# Recognition of a helical surface on a USP8_dimer domain by a nanobody

A helical surface that mixes aliphatic and charged side chains poses two problems at once: a binder must cover the nonpolar groups while leaving the charges solvated or paired. Here that surface belonged to a USP8_dimer domain-containing protein from Panagrellus redivivus, and the binder was a 122-residue nanobody.

Target sequence: MPLIKVCQSLDSLYNIAMAYLTEKDIEKAFGYFLRFVDAVVEQLPKHPNYSSITPEYNDKLCRRTIHAISTAEKLKTEIFKSYCS

Starting nanobody: QVQLQESGGGSVQAGGSLTLSCAASGYTEKIKIMGWFRQAPGKENEGVAAIFPGGPKITYADSVKGRFTISRDNAKDTVYLRMNSLKPEDTAIYYCASLQRDKKDGGLEFYWGQGTQVTVSS

Backbone model:
């Protein structure tokens, strides 16, 4: 798969997670944030053309990853409370 | 079992410095992200600094950029947060966090330390 298509898929995955967050579907938002993090951290660095990613796009991915982690942790707590109350 | 242990917290006057450390132990196939988050009284948890795998991918919160430095000792699975020019608004419980893959089911898991208090007095 071309790198441009991989990057487009990453943008879509993050946008889907944000859409579910806005709709307050916290379980789906949580799942999509984790899939985004996995794709950025585990899958993307294995791409043959990974070194062609611009510094600007890489910074965007890192900032989105930190946001996804922080948000996923908040959502995990909310999901846990929903099962315990 | 993955465990994260923070150390280096404490009290310091404004303008001072502290260095936090976080050691990861237990079974991990490969540590993917290590970083620091903090929670001040009455505020939400915020990401402070993180190191990503596969290169010098480091990100900082805007509020700490230029003052804090994150570094990693890959041989010991240890991450450090050197905090300089500390301000009272840096007062918080600082949590080390790690994203790692669970060998049993292959899923991604976030592991959090117990937290270490940093207090910056004016």
């Amino acid at each position: 798969m071309p790198l441009i298509k991989v990057c487009q898929s990453l943008d879509s995955l993050y946008n889907i997670a944000m859409a579910y967050l806005t709709e307050k579907d916290i379980e789906k938002a949580f799942g999509y944030f984790l899939r985004f993090v996995d794709a950025v951290v585990e899958q993307l660095p294995k791409h043959p053309n990974y070194s062609s990613i611009t510094p600007e796009y890489n910074d965007k991915l890192c900032r989105r990853t930190i946001h996804a982690i922080s948000t996923a942790e908040k959502l995990k707590t909310e999901i846990f409370k929903s099962y315990c109350s | 079992q993955v465990q994260l242990q923070e150390s280096g917290g404490g009290s310091v006057q404004a303008g001072g410095s502290l260095t936090l450390s976080c050691a990861a132990s237990g079974y991990t196939e490969k540590i993917k992200i290590m970083g620091w988050f903090r929670q001040a009284p009455g505020k939400e948890n915020e990401g402070v600094a993180a190191i990503f795998p596969g290169g010098p991918k480091i990100t900082y919160a805007d509020s700490v950029k230029g003052r804090f430095t994150i570094s990693r000792d890959n041989a010991k699975d240890t991450v450090y947060l050197r905090m300089n020019s500390l301000k009272p608004e840096d007062t918080a419980i600082y949590y080390c966090a790690s994203l790692q893959r669970d060998k049993k089911d292959g899923g991604l898991e976030f592991y959090w330390g117990q937290g270490t208090q940093v207090t910056v007095s004016s």

All structures, and all verdicts on whether a mutation strengthened, weakened or preserved binding, were computed rather than measured. Residues are numbered sequentially along each chain, without an antibody scheme. Each mutant was compared with the parent sequence, meaning the best design at that point.

## F52L and L108Y

Binder Phe52, in CDR2, lay against target Cys62, Thr65 and Ile66, while binder Leu108, in CDR3, met target Val37 and Asp38. Together, F52L and L108Y were predicted to disfavor binding. The mutant could not be placed reliably on the target, and the two effects could not be separated.

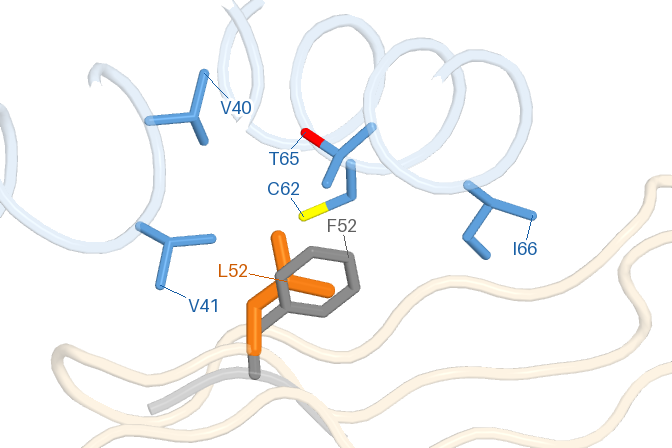
F52L beside target Val41, Cys62, Thr65 and Ile66, with the old side chain gray, the new one orange and target residues blue. Each close-up shows one of several predicted models, with close polar atoms joined by dashes; some don't hold up in repeat predictions, and the text doesn't count them.

## L108K

L108K put a positive charge where the binder's leucine had touched target Val37 and Asp38. It left the predicted hold about as it was, and the parent sequence was retained. Lysine might pair with the aspartate, but the geometry was too uncertain to establish a salt bridge.

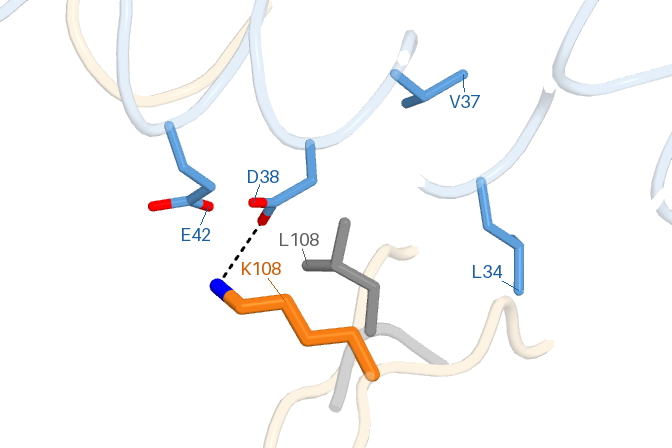
L108K beside target Leu34, Val37, Asp38 and Glu42.

## F52N

F52N exchanged the ring against target Cys62, Thr65 and Ile66 for a small polar amide. The resulting binder was expected to grip less firmly than the parent sequence. No dependable arrangement emerged, though lost nonpolar packing was a plausible cause.

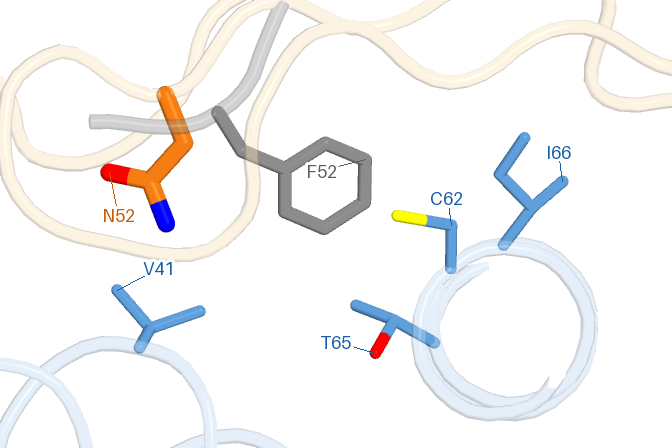
F52N beside target Val41, Cys62, Thr65 and Ile66.

## F110H

Binder Phe110, in CDR3, rested on target Leu34 and Ile69. In the calculation, F110H disfavored binding. Its contacts remained unresolved, but a smaller, more polar ring probably suited these aliphatic partners less well.

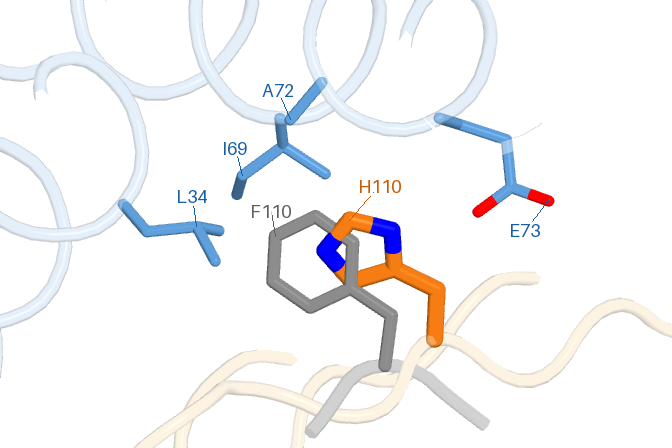
F110H beside target Leu34, Ile69, Ala72 and Glu73.

## F52E and F110I

F52E and F110I replaced two binder rings, the first facing target Cys62, Thr65 and Ile66, the second target Leu34 and Ile69. The pair left the modelled hold looser, with no trustworthy structure. Burying a carboxylate may have been costly, although neither mutation was tested alone.

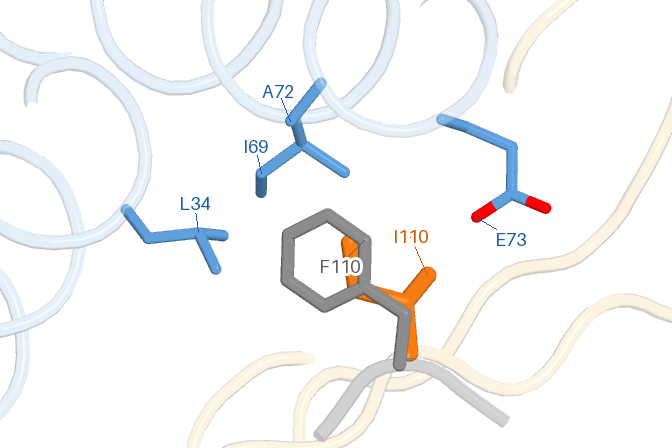
F110I beside target Leu34, Ile69, Ala72 and Glu73.

## K57P

Binder Lys57, in CDR2, lay against target Tyr50 and hydrogen-bonded to it. K57P yielded a binder predicted to grip less firmly. Its placement was uncertain, but proline lacks lysine's amine and restricts the backbone, and either difference could have mattered.

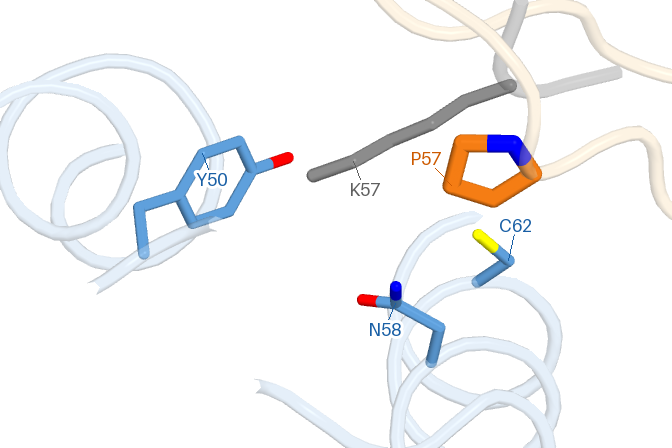
K57P beside target Tyr50, Asn58 and Cys62.

## L99E

Binder Leu99, in CDR3, only grazed target Val37. L99E had a roughly neutral influence on computed binding and was not kept. The new contacts could not be assigned, but the leucine may have had little interaction to lose.

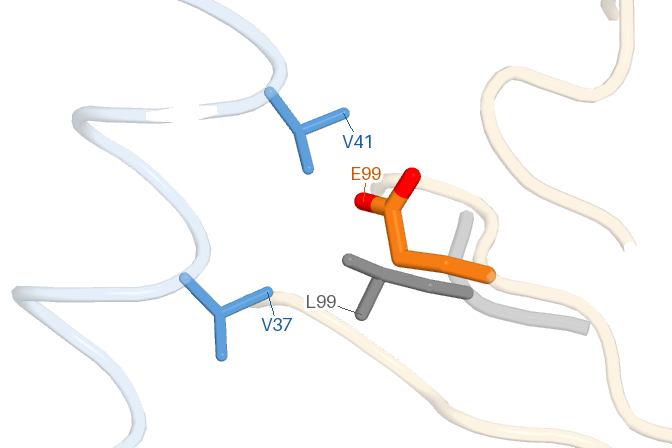
L99E beside target Val37 and Val41.

## F52N and F110L

This mutant combined F52N, opposite target Cys62, Thr65 and Ile66, with F110L, opposite target Leu34 and Ile69. The predicted hold was looser than that of the parent sequence, still the starting nanobody. No reliable complex was obtained, and because F52N had been unfavorable alone, the result said little about leucine at binder position 110.

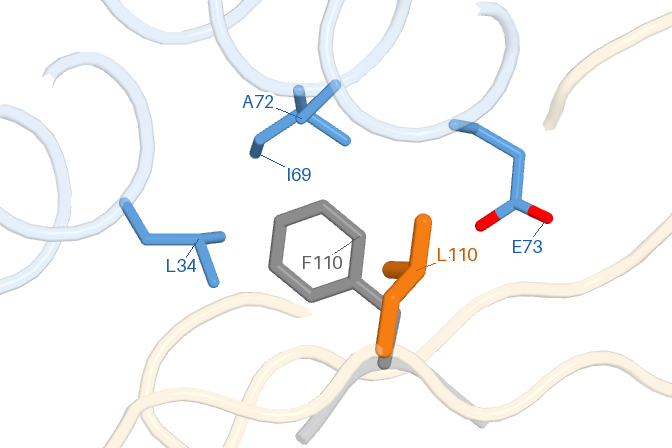
F110L, laid onto the earlier design's pose, beside target Leu34, Ile69, Ala72 and Glu73.

## G55L

Binder Gly55, in CDR2, had no persistent contact with the target. G55L yielded a binder predicted to grip far more firmly, and this became the parent sequence.

The leucine settled against target Pro45 and Tyr50. Elsewhere, binder Phe37 gained contact with target Ile66, while binder Lys57 met target Asp59 and lost its hydrogen bond to target Tyr50. Proline and tyrosine rings both offer surfaces for hydrocarbon packing, and covering them probably outweighed the lost bond.

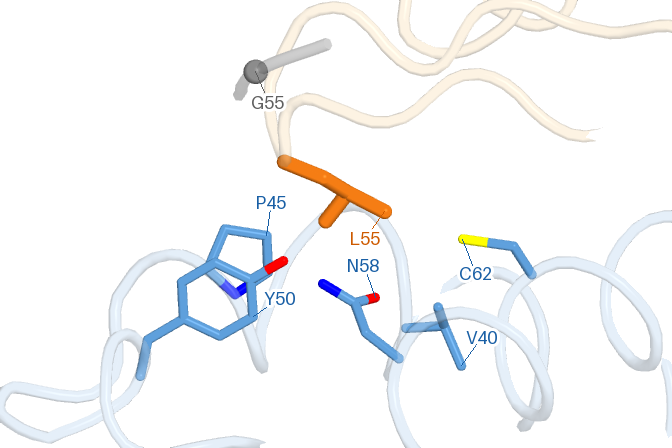
G55L beside target Val40, Pro45, Tyr50, Asn58 and Cys62.

## I33L and P56R

Binder Ile33, in CDR1, touched target Val41, whereas binder Pro56, in CDR2, had no consistent partner. I33L with P56R favored binding in the model, and both entered the parent sequence.

The new residues made only glancing contacts, binder Leu33 with target Ile69 and binder Arg56 with target Tyr50. Around them, binder Leu55, Thr59 and Leu99 gained packing against target Leu44, Ile66 and Val41, respectively. Binder Asn45 lost a backbone hydrogen bond to target Ser70, and binder Ala50 and Lys57 lost packing against target Ile66 and Asp59. The benefit may have come from this resettling, and neither mutation could be credited alone.

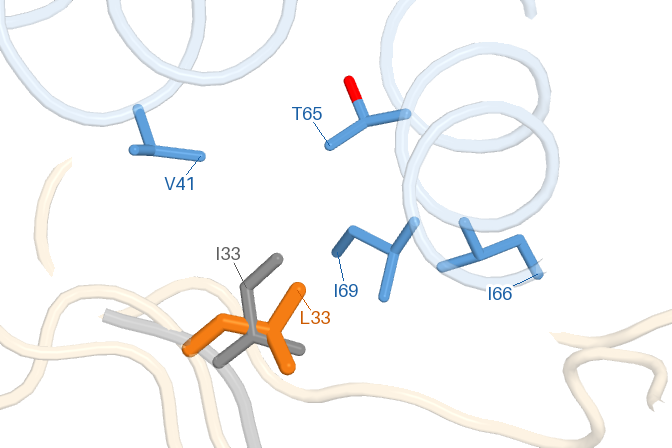
I33L beside target Val41, Thr65, Ile66 and Ile69.

## L33G and L108Y

L33G removed a side chain that brushed target Ile69, and L108Y enlarged one lying on target Val37 and Asp38. Together they left the computed hold far looser, without a well-defined complex. Glycine may have destabilized CDR1, or tyrosine may have crowded its neighbors.

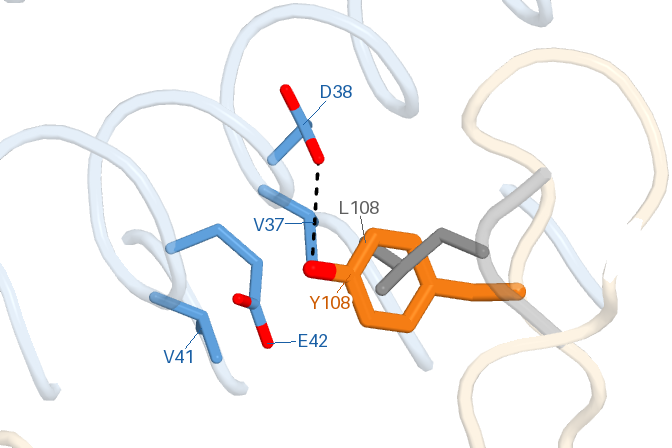
L108Y beside target Val37, Asp38, Val41 and Glu42.

## F110Y

F110Y added a hydroxyl to the binder ring resting on target Leu34 and Ile69. The mutant was predicted to grip more firmly and became the parent sequence.

Tyrosine kept both contacts, while binder Leu99 shifted from target Val41 to Ile69. Taken with the histidine result, this suggested a preference for a six-membered aromatic ring. The hydroxyl showed no hydrogen bond to the target, so the contacts did not clearly explain the gain.

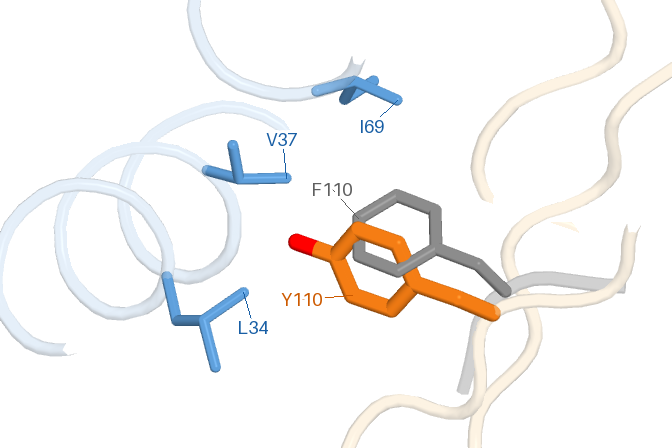
F110Y beside target Leu34, Val37 and Ile69.

## F52V

In this parent sequence, binder Phe52 spanned target Val41, Cys62, Thr65 and Ile66. F52V strongly disfavored predicted binding. Valine retained only target Val41, although binder Lys57 regained packing against target Asp59. Hydrophobicity alone was apparently insufficient without the ring's reach.

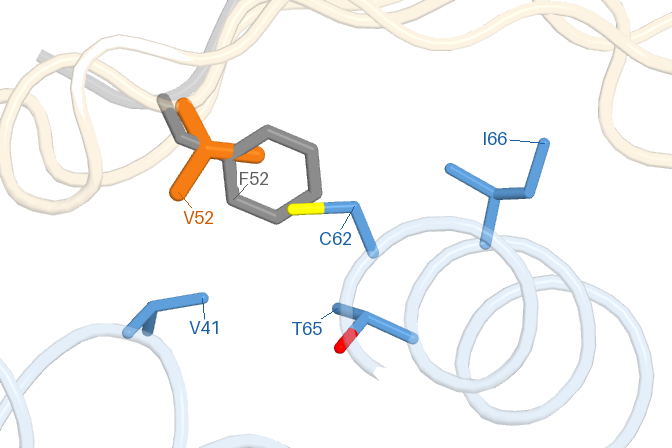
F52V beside target Val41, Cys62, Thr65 and Ile66.

## L55F

Binder Leu55 covered target Leu44, Pro45 and Tyr50 and made a backbone hydrogen bond to that tyrosine. L55F left the expected hold looser. Phenylalanine kept the packing partners and added target Val40, but the hydrogen bond disappeared. Leucine probably filled space that glycine left empty, whereas the bulkier ring may have displaced the backbone.

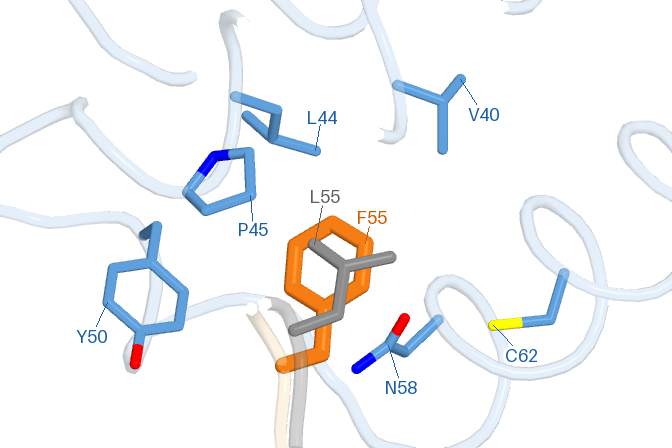
L55F beside target Val40, Leu44, Pro45 and Tyr50.

## F52W

F52W enlarged the binder ring seated among target Val41, Cys62, Thr65 and Ile66. It yielded a binder computed to grip far less firmly.

Tryptophan kept those partners, and binder Lys57 gained packing against target Asp59. However, binder Leu33, Asn45 and Leu55 lost packing against target Ile69, Ser70 and Leu44, respectively. The indole may have propped the surfaces apart. Since smaller residues had also fared worse, phenylalanine appeared closely matched to the space.

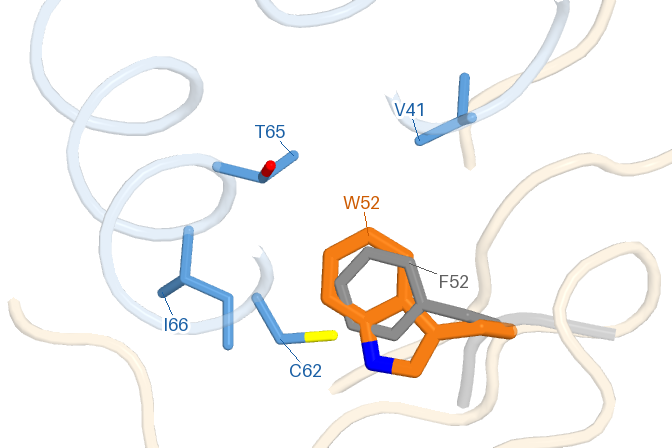
F52W beside target Val41, Cys62, Thr65 and Ile66.

## L99H and L108H

Binder Leu99 lay on target Ile69, and binder Leu108 on target Asp38 and Val41. Together, L99H and L108H were predicted to disfavor binding strongly.

Binder His99 moved to target Val41. Binder His108 contacted target Leu34 and Asp38, hydrogen-bonding to the backbone of the former as well as to the aspartate, and binder Tyr110 gained target Val37. The new bonds may not have repaid the cost of stripping water from two polar rings, though the individual contributions were unknown.

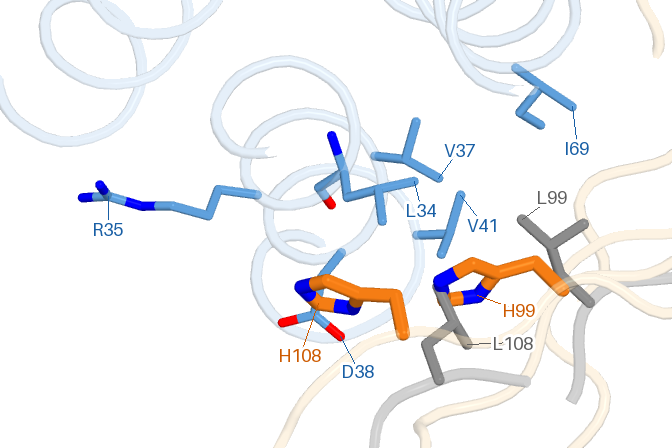
L108H and L99H beside target Leu34, Val37, Asp38, Val41 and Ile69.

## The resulting interface

The best design carried I33L, G55L, P56R and F110Y. It was predicted to bind far better than the starting nanobody, through a confidently modelled interface.

Final sequence: QVQLQESGGGSVQAGGSLTLSCAASGYTEKIKLMGWFRQAPGKENEGVAAIFPGLRKITYADSVKGRFTISRDNAKDTVYLRMNSLKPEDTAIYYCASLQRDKKDGGLEYYWGQGTQVTVSS

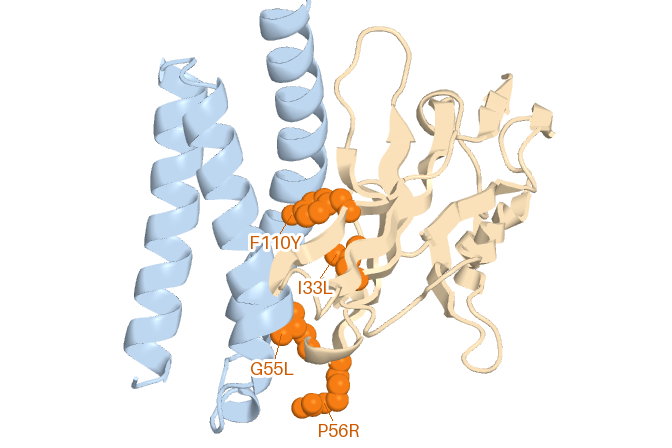
The whole final complex, with the target pale blue, the binder pale orange and side chains that differ from the start as orange spheres.

The predictions favored a nonpolar center built from side chains of closely fitted size. Binder position 52 was best served by phenylalanine, reaching across target Val41, Cys62, Thr65 and Ile66. Position 55 favored leucine against target Leu44, Pro45 and Tyr50, and position 110 favored tyrosine over target Leu34 and Ile69. Binder Leu33 and Arg56 were supported only as a pair.

Polar contacts surrounded this center in the model. Binder Lys32 formed a salt bridge with target Glu42, binder Arg101 with target Asp38 and Glu42, binder Lys57 with target Asp59, and binder Glu44 with target Lys74, while binder Trp112 hydrogen-bonded to target Glu73. Of these binder residues, only Lys57 was tested by mutation.

The predictions argued against shrinking or enlarging the binder's ring at 52, and against phenylalanine at 55, proline at 57 or histidine at 110. Positions 99 and 108 each tolerated a charged residue in the starting nanobody, but paired histidines there were later disfavored, as was glycine at 33 with tyrosine at 108. Overall, they favored side chains that covered the target's nonpolar patches while leaving the rest of the interface well seated.